Client: What are the target and the starting design, and how do they sit together?

Consultant: The target is a Chloroflexota protein containing a ClpX-type zinc-binding domain. Every structure and outcome here is a computational prediction, not an assay result.

Target sequence: MTNKKRLRGIFLCSFCNKNRDQVQRLIAGPNVFICDECIGLFSHRSSEELEAVNARARRKAPRSIYQCSFCGKKESQVPRFFVGPGEVHICGECIALCCEIIDEESYFPPSQ

Starting minibinder sequence: SRLEVSLYKREIEEEDDGKLYKMIQYMKLYRKNGRFLFVLEGEEYFDENGNKIDEVPESVLKKFKEEYKYYDELYKEQQ

Modelled complex:
């Protein structure tokens, strides 16, 4: 058993900055975290919405090559790619795996 | 293929003001089709004598949070 109120707040979602206590799940990549709320938003975006959001993000931080922060695949290697804030990004394949994990874990209450 | 899950934990040590602290991270490792991701389950903290502590100095928590690449080495190991 752990007394965890203060300690659960030290890791943040890289996409929305909410901490562990504010979300139900926090999934870790090499140097990045994504929460269940951001996964849900990205998984429900239409191709048209995705293109618009990505275009705005690229104007703010132009790059010659974008890579998934979770698996390292380049944008050109995947059918869907989600440009995030700063240097964090996630591809559609990683979002799909995140969705499967969230579905699997829906059997138990979220971590507190 | 199916989604596979295994339990994973690791120990991380940090020093502050001459005292050692240990964090044990609990995670789940999910795998499918050669891909994998970790899910954060929780953490426990211990003082240098191995006693579980409920309050950790903010300076120590900052070191655990800011100076450690929490999953980079784990990802390299799972490749």
């Amino acid at each position: 058993m752990t007394n965890k109120k203060r300690l659960r707040g030290i890791f943040l979602c890289s996409f929305c900055n909410k901490n562990r206590d504010q979300v139900q799940r926090l999934i870790a990549g090499p140097n990045v975290f994504i929460c269940d709320e951001c996964i849900g938003l990205f998984s429900h975006r239409s191709s048209e919405e995705l293109e618009a959001v990505n275009a705005r993000a690229r104007r703010k931080a132009p790059r010659s090559i974008y890579q998934c922060s979770f698996c390292g695949k380049k944008e050109s290697q995947v059918p869907r790619f989600f440009v995030g804030p700063g240097e964090v990004h996630i591809c559609g394949e990683c979002i799909a795996l995140c969705c499967e994990i969230i579905d699997e874990e829906s059997y138990f209450p979220p971590s507190q | 293929s199916r989604l596979e899950v295994s339990l994973y934990k690791r120990e991380i040590e940090e020093e502050d003001d001459g005292k050692l602290y240990k964090m044990i991270q609990y995670m789940k490792l999910y795998r499918k089709n050669g891909r994998f991701l970790f899910v954060l389950e929780g953490e426990e903290y211990f003082d240098e004598n191995g006693n579980k502590i409920d309050e950790v100095p903010e300076s120590v928590l900052k070191k655990f949070k800011e100076e450690y690449k929490y999953y980079d080495e784990l990802y390299k190991e799972q490749q």

The binder's third strand pairs with a target strand, with F38 and L40 forming backbone hydrogen bonds to target A28 and L26. On one side, binder L3, K28, Y30, K32 and L37 meet a target helix bearing nonpolar L97 and I101 and acidic E100 and E105. On the other, the binder's helix brings Y71 and Y75 against target A28 and P30.

Client: Would L40K/E41L, in the binder's third strand, be considered an affinity-maturing change?

Consultant: No, it is predicted to erode affinity. L40 nestles among target F11, L26, A28 and F33. Lysine keeps only the F11 contact, loses the backbone bonds and puts a positive charge near target R20, and the pose shifts. Removing E41's like-charge approach to target E105 apparently cannot compensate.

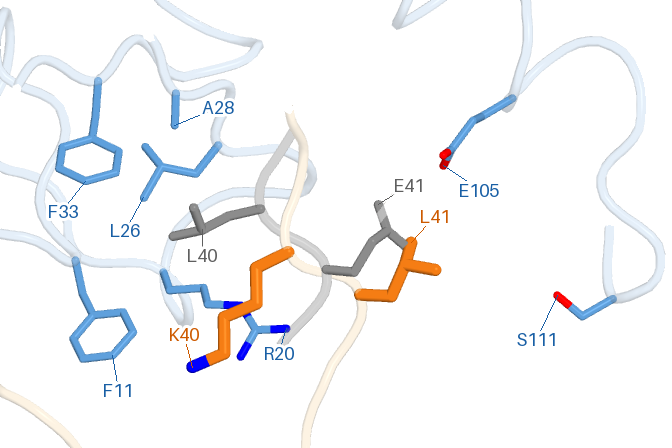
L40K/E41L near target F11, R20, L26 and E105, with old side chains gray, new ones orange and target residues blue. The close-ups each come from a single predicted structure, whose polar contacts are dashed; the discussion ignores those that don't recur across predictions.

Client: Say whether L37I/Y70V, in the third strand and helix, raises binding.

Consultant: It doesn't; predicted binding falls sharply. L37 reaches target I27, F70, L97, C98 and I101, whereas isoleucine retains just L97 and I101. Branching nearer the backbone may fit this hollow poorly. Binder position 70 has no lasting target contact either way, though its mutation could still contribute.

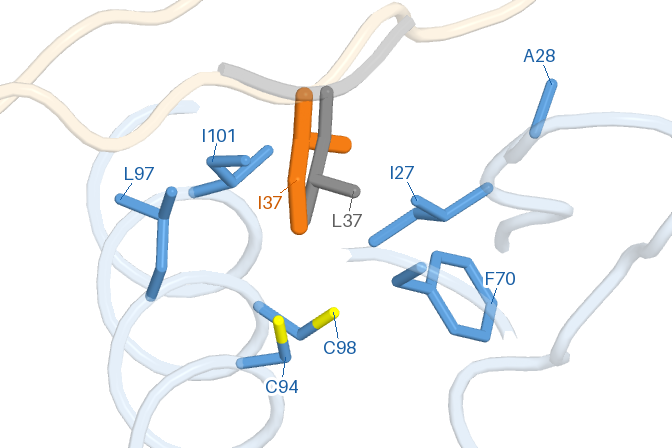
L37I with target I27, F70, L97, C98 and I101.

Client: Can you tell me whether L3N/K28R/L61M improves or worsens binding to the target?

Consultant: Worsens it greatly, in the model. Loop residue L3 lies against target E100, I101 and E104, and asparagine trades that packing for a hydrogen bond to E104. In the second strand, R28 preserves the salt bridge to target E105 but approaches the like-charged target R25. Helix residue M61 adds target I10 to its L7 contact. The blame cannot be divided.

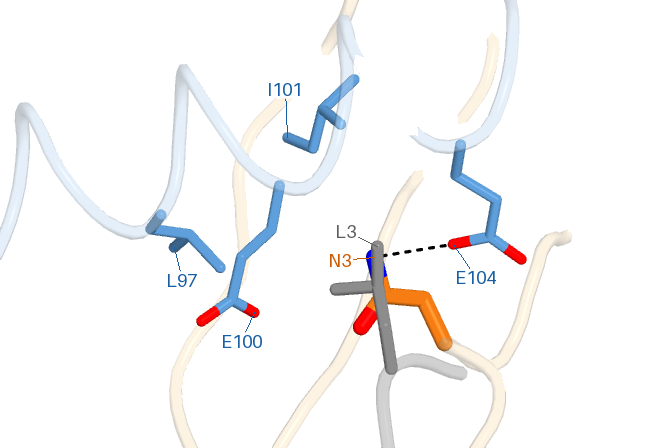
L3N with target E100, I101 and E104.

Client: Does binding get worse or better with the L40A/E44T/D54H variant?

Consultant: Worse, the prediction says. Alanine gives up L40's nonpolar contacts and only grazes target R20 and L26. Binder positions 44 and 54 have little or no target contact before or after, so the vacated space is the likeliest cause.

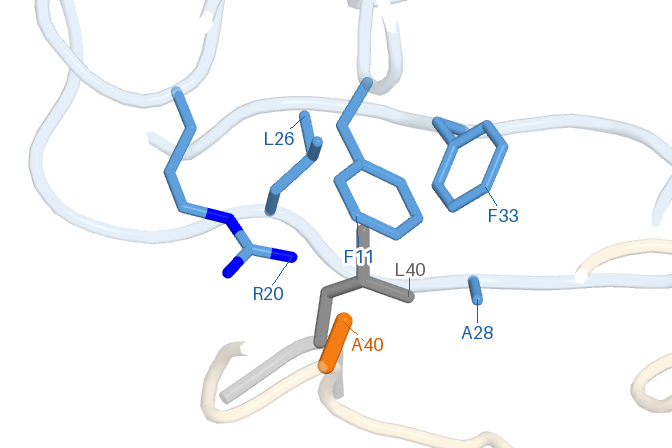
L40A with target F11, R20, L26, A28 and F33.

Client: Can K52P/K65E/Y75F be regarded as beneficial for engagement of the target?

Consultant: No, it is predicted to be inconsequential. On the binder's helix, F75 loses tyrosine's hydrogen bond to the target A28 backbone but still covers A28, G29 and P30, suggesting the hydroxyl is dispensable. K65E exchanges contact with target I10 for a hydrogen bond to the G9 backbone. Loop position 52 stays out of contact. The starting design remains the current lead.

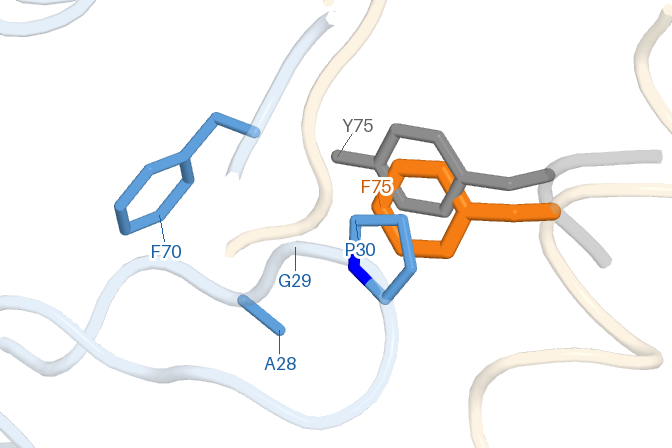
Y75F with target A28, G29 and P30.

Client: Would E14V/Q25L, in the first and second strands, count as affinity-maturing?

Consultant: Yes, it matures predicted affinity. Q25 merely brushes target F11, while leucine settles against it, a natural pairing of nonpolar groups. V14 has no lasting target contact, though valine generally suits strands. Neither mutation can claim the gain alone, and it comes despite binder Y71 losing its contacts. Both carry forward into the current lead.

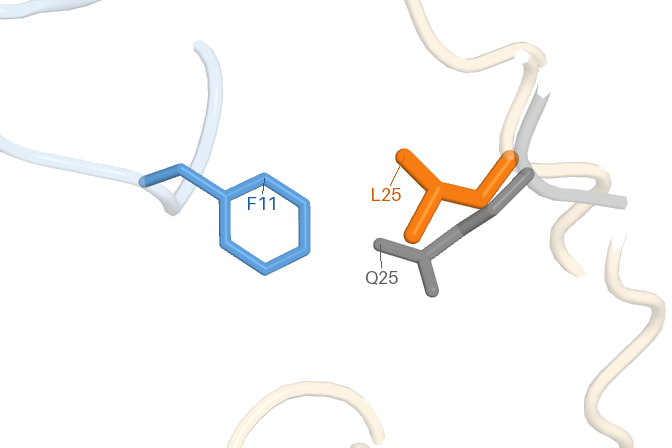
Q25L with target F11.

Client: Say whether E41P/Y45D/Y70F raises binding.

Consultant: It doesn't; it lowers modelled binding a great deal. The contacts explain little: P41 keeps the backbone hydrogen bond to target R20, D45 still meets target L7, and binder position 70 stays clear. Proline lacks an amide hydrogen and may strain the third strand, but that is conjecture.

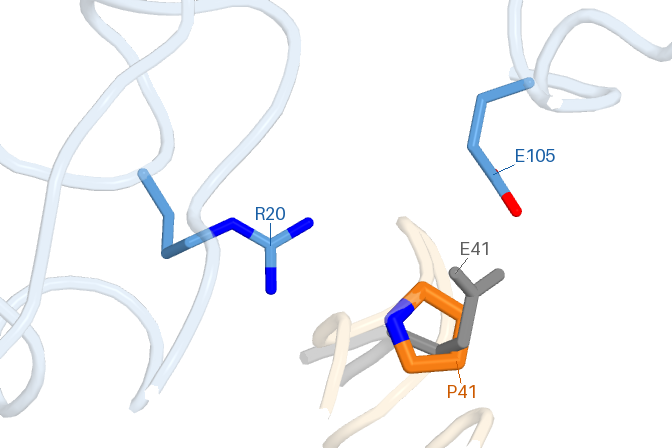
E41P with target R20 and E105.

Client: Can you tell me whether L25A/G42S improves or worsens binding?

Consultant: Neither; the prediction looks neutral. Alanine still reaches target F11, and S42, like the glycine, only skims target R20. Position 25 apparently does not need leucine's full bulk. The current lead keeps L25.

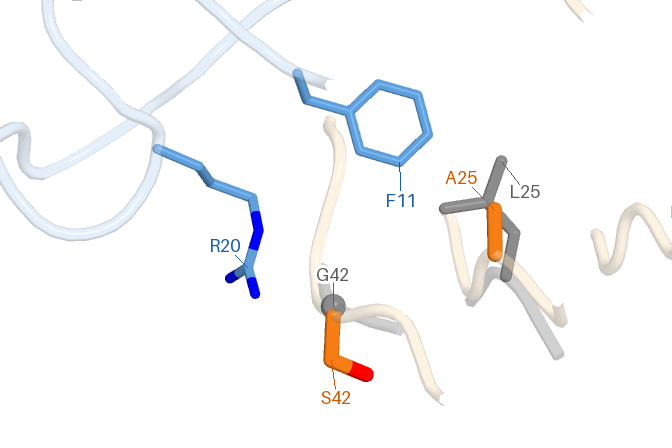
L25A/G42S with target F11 and R20.

Client: Does binding get worse or better with L3Y/L37H/E55D?

Consultant: Much worse, by the prediction. H37 keeps leucine's contacts and adds target F70, but it brings a polar ring into nonpolar surroundings. Y3 hydrogen-bonds to target E100 and reaches L97 while leaving I101, and binder K28 loses its salt bridge to target E105. Loop position 55 remains out of contact.

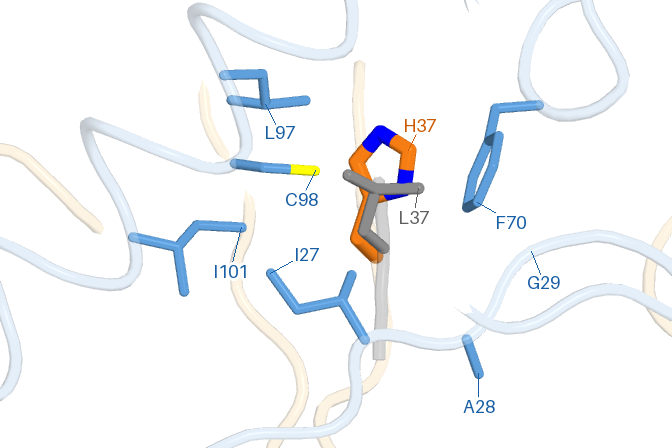
L37H with target I27, F70, L97 and I101.

Client: Can L37F/E43L, both in the third strand, be regarded as beneficial?

Consultant: No, it is predicted to be detrimental. F37 adds target F70, C94 and C98 to leucine's contacts, but L43 forfeits glutamate's salt bridge to target R20, and binder E41 loses its backbone bond to R20 too. Those losses or crowding by the ring could be responsible. Touching more of the target need not mean fitting it better.

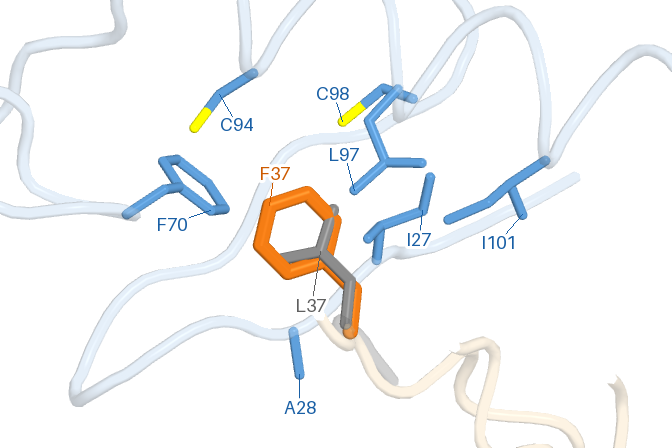
L37F with target I27, F70, C94, L97, C98 and I101.

Client: Would Y68L/Y71F/Y75F, all on the binder's helix, be considered affinity-maturing?

Consultant: No, predicted affinity stays flat. In the current lead, Y71 and Y75 have no lasting target contact. F71 now reaches target A28, F75 covers A28, G29 and P30, and L68 swaps target F33 for I10 while keeping F11. Losses elsewhere, including binder L40's contact with A28, may offset this. These mutations are not kept.

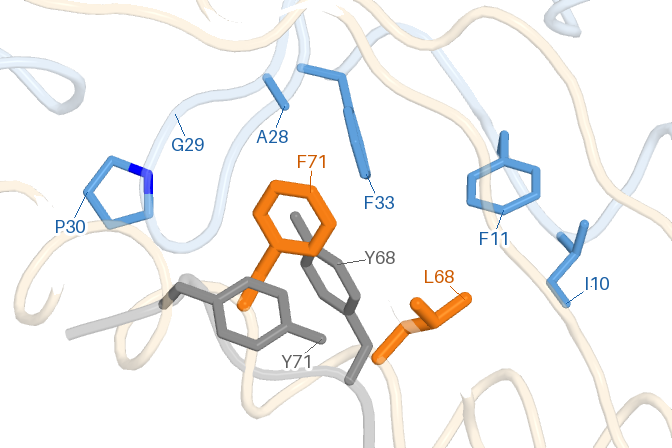
Y68L and Y71F with target I10, F11, A28 and F33.

Client: Say whether S6K/Y71F/Y75F raises binding.

Consultant: It does, according to the model. Where the tyrosines were disengaged, F71 now meets target F11, A28, P30 and F33, and F75 covers A28, G29 and P30. Binder F71 and D72 also form backbone hydrogen bonds with P30. Phenylalanine plausibly suits this nonpolar patch, but the same pair gave no gain alongside Y68L, so context matters. First-strand K6 has no lasting target contact, yet may contribute. All three join the current lead.

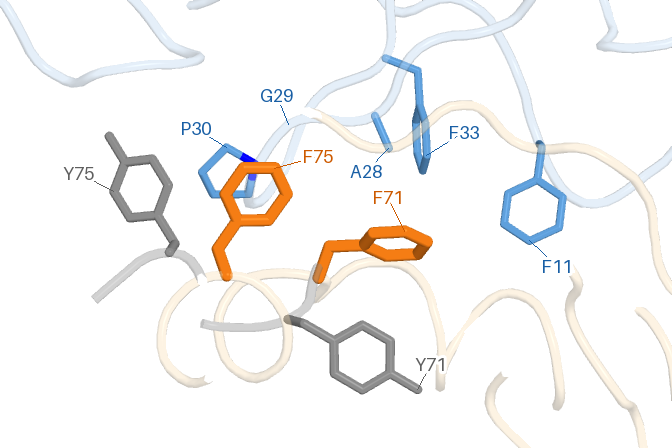
Y71F/Y75F with target F11, A28, G29, P30 and F33, the old binder laid onto the new pose.

Client: Can you tell me whether K28V/F64M improves or worsens binding?

Consultant: Worsens it, in the prediction. Valine touches target F108 but cannot make K28's salt bridge to target E105, a plausible cost beside an acidic helix. On the binder's helix, M64 only brushes target I10, as phenylalanine does.

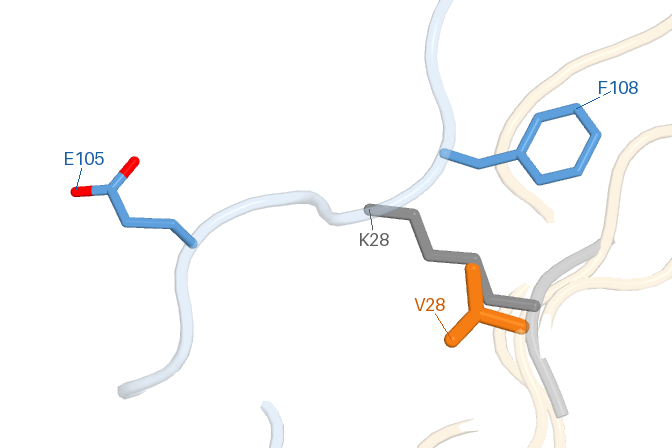
K28V with target E105 and F108.

Client: Does binding get worse or better with L3M/F75V?

Consultant: Worse, most likely, going by the model. M3 keeps target E100 but lets go of I101 and E104, and the small V75 retains only target P30. The binder's K28 salt bridge and D72 backbone bond also disappear. Both sides of the interface thin out, so either mutation could be responsible.

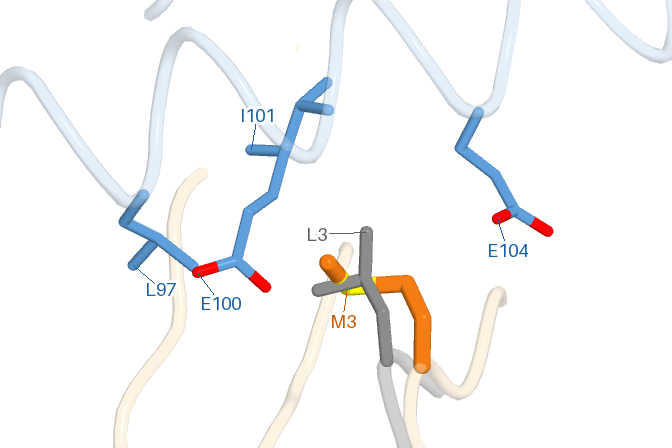
L3M with target E100, I101 and E104.

Client: Can L3K/R35H/E43I be regarded as beneficial for engaging the target?

Consultant: No, it is predicted to be highly detrimental. K3 gains a salt bridge to target E104 but leaves E100 and I101. In the third strand, H35 touches target C71 and loses arginine's bridge to E93, while I43 keeps target F11 but loses the bridge to R20. The new charge pair seems a poor return for those losses.

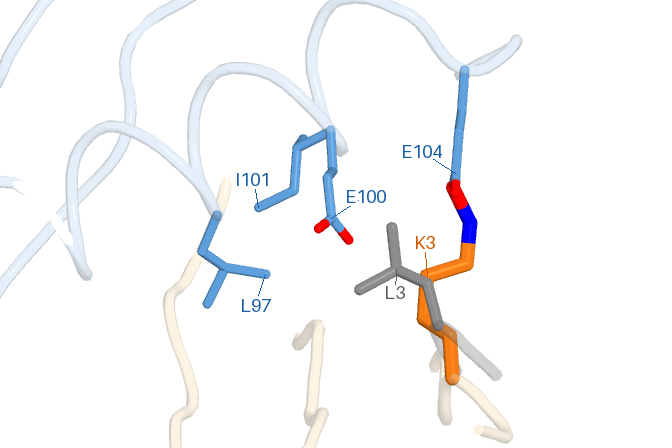
L3K with target E100, I101 and E104.

Client: Would E41G/L61R be considered an affinity-maturing change?

Consultant: No, computed affinity holds level. G41 keeps the backbone bond to target R20 and sheds the negative charge near target E105. R61 trades leucine's contact with target I10 for hydrogen bonds to the backbone of R8 and G9. Both positions may be tolerant, or the effects may cancel. The current lead stands.

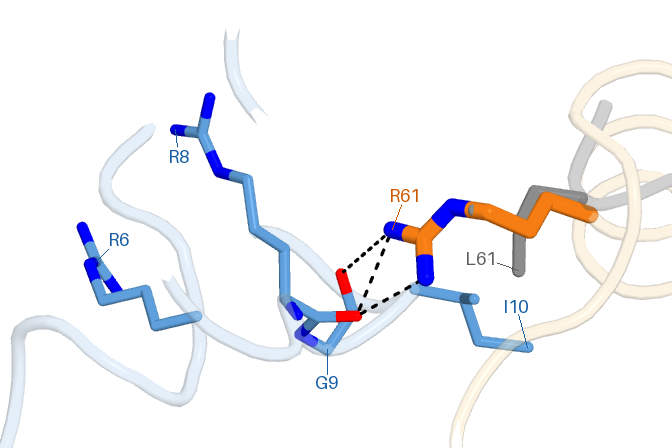
L61R with target R8, G9 and I10.

Client: Say whether E55W/F75Q raises binding.

Consultant: It doesn't; it lowers predicted binding. Glutamine only skims target A28, G29 and P30, which F75 covers, and binder F71 loses target A28 and F33. W55 gains contact with target K4, and its neighbors bond to the target's N-terminal backbone, apparently without making up the difference. As with valine, the result suggests position 75 favors an aromatic ring.

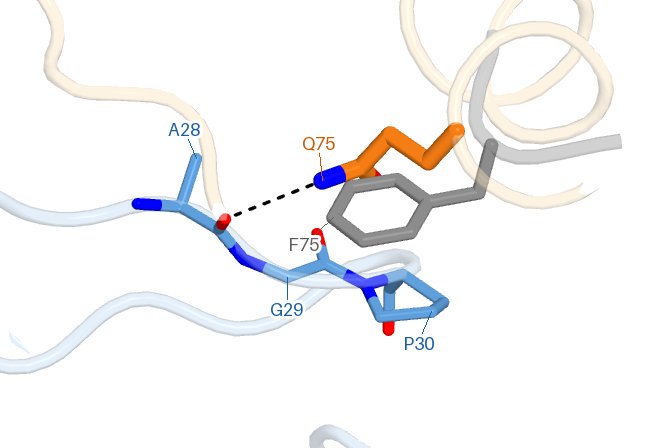
F75Q with target A28, G29 and P30.

Client: Can you tell me whether Y68L/Y70L, on the binder's helix, improves or worsens binding?

Consultant: Improves it, in the model. Y68 touches target F11, whereas leucine fits among I10, F11 and F33, and binder M23 also gains F11. L70 gives up tyrosine's glancing contact with target P30 and N31. A better-filled nonpolar cluster is plausible, but Y68L was part of a neutral candidate earlier, so the credit stays with the pair. Both enter the current lead.

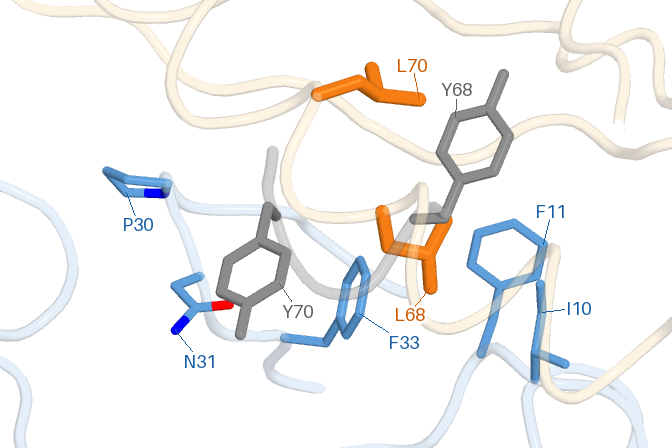
Y68L/Y70L with target I10, F11, P30, N31 and F33.

Client: Does binding get worse or better with V39T/F64H?

Consultant: Far worse, by the prediction. In the third strand, T39 only grazes target L26, I27, I101 and E105, just as valine does, and H64 gains target F11, so the local contacts do not explain the drop. Both mutations put polar groups near nonpolar surfaces, which may be costly, and binder K28 loses its bridge to target E105.

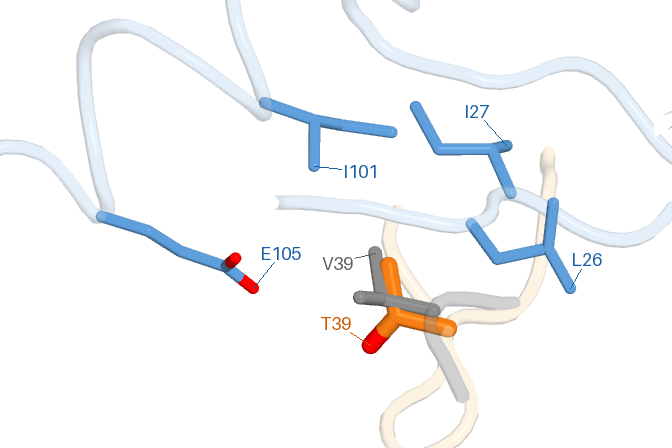
V39T with target L26, I27, I101 and E105.

Client: Which design comes out best overall?

Consultant: The one carrying S6K/E14V/Q25L/Y68L/Y70L/Y71F/Y75F. It is predicted to bind far better than the starting design, and its interface is modelled with confidence.

Final sequence: SRLEVKLYKREIEVEDDGKLYKMILYMKLYRKNGRFLFVLEGEEYFDENGNKIDEVPESVLKKFKEELKLFDELFKEQQ

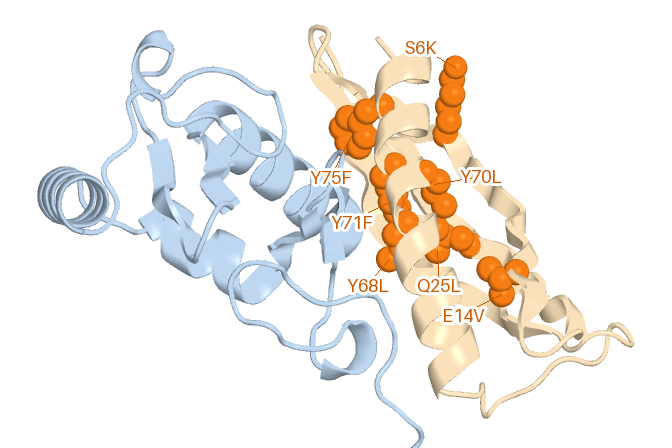
The whole final complex, target pale blue and binder pale orange, with side chains that differ from the start as orange spheres.

Client: So what does this target want from a binder?

Consultant: The predictions favor a binder strand paired with target L26 and A28, with leucine at binder position 37 facing target I27, L97 and I101, and at 40 facing F11, L26 and F33. They favor nonpolar side chains at binder 23, 25 and 68 around target F11, aromatic rings at 71 and 75 over target A28 and P30, and leucine at 3 against target I101. Around these, the favored design pairs binder K28, K32 and R35 with target E105, E100 and E93, and binder E43 with target R20.

Because every candidate combines mutations, advice on single positions is inference. Still, the predictions argue against shrinking or charging L40, reshaping L37, replacing L3, removing the ring at 75, putting proline in the pairing strand, adding polar groups at 39 and 64 together, or giving up those salt bridges for extra nonpolar contact.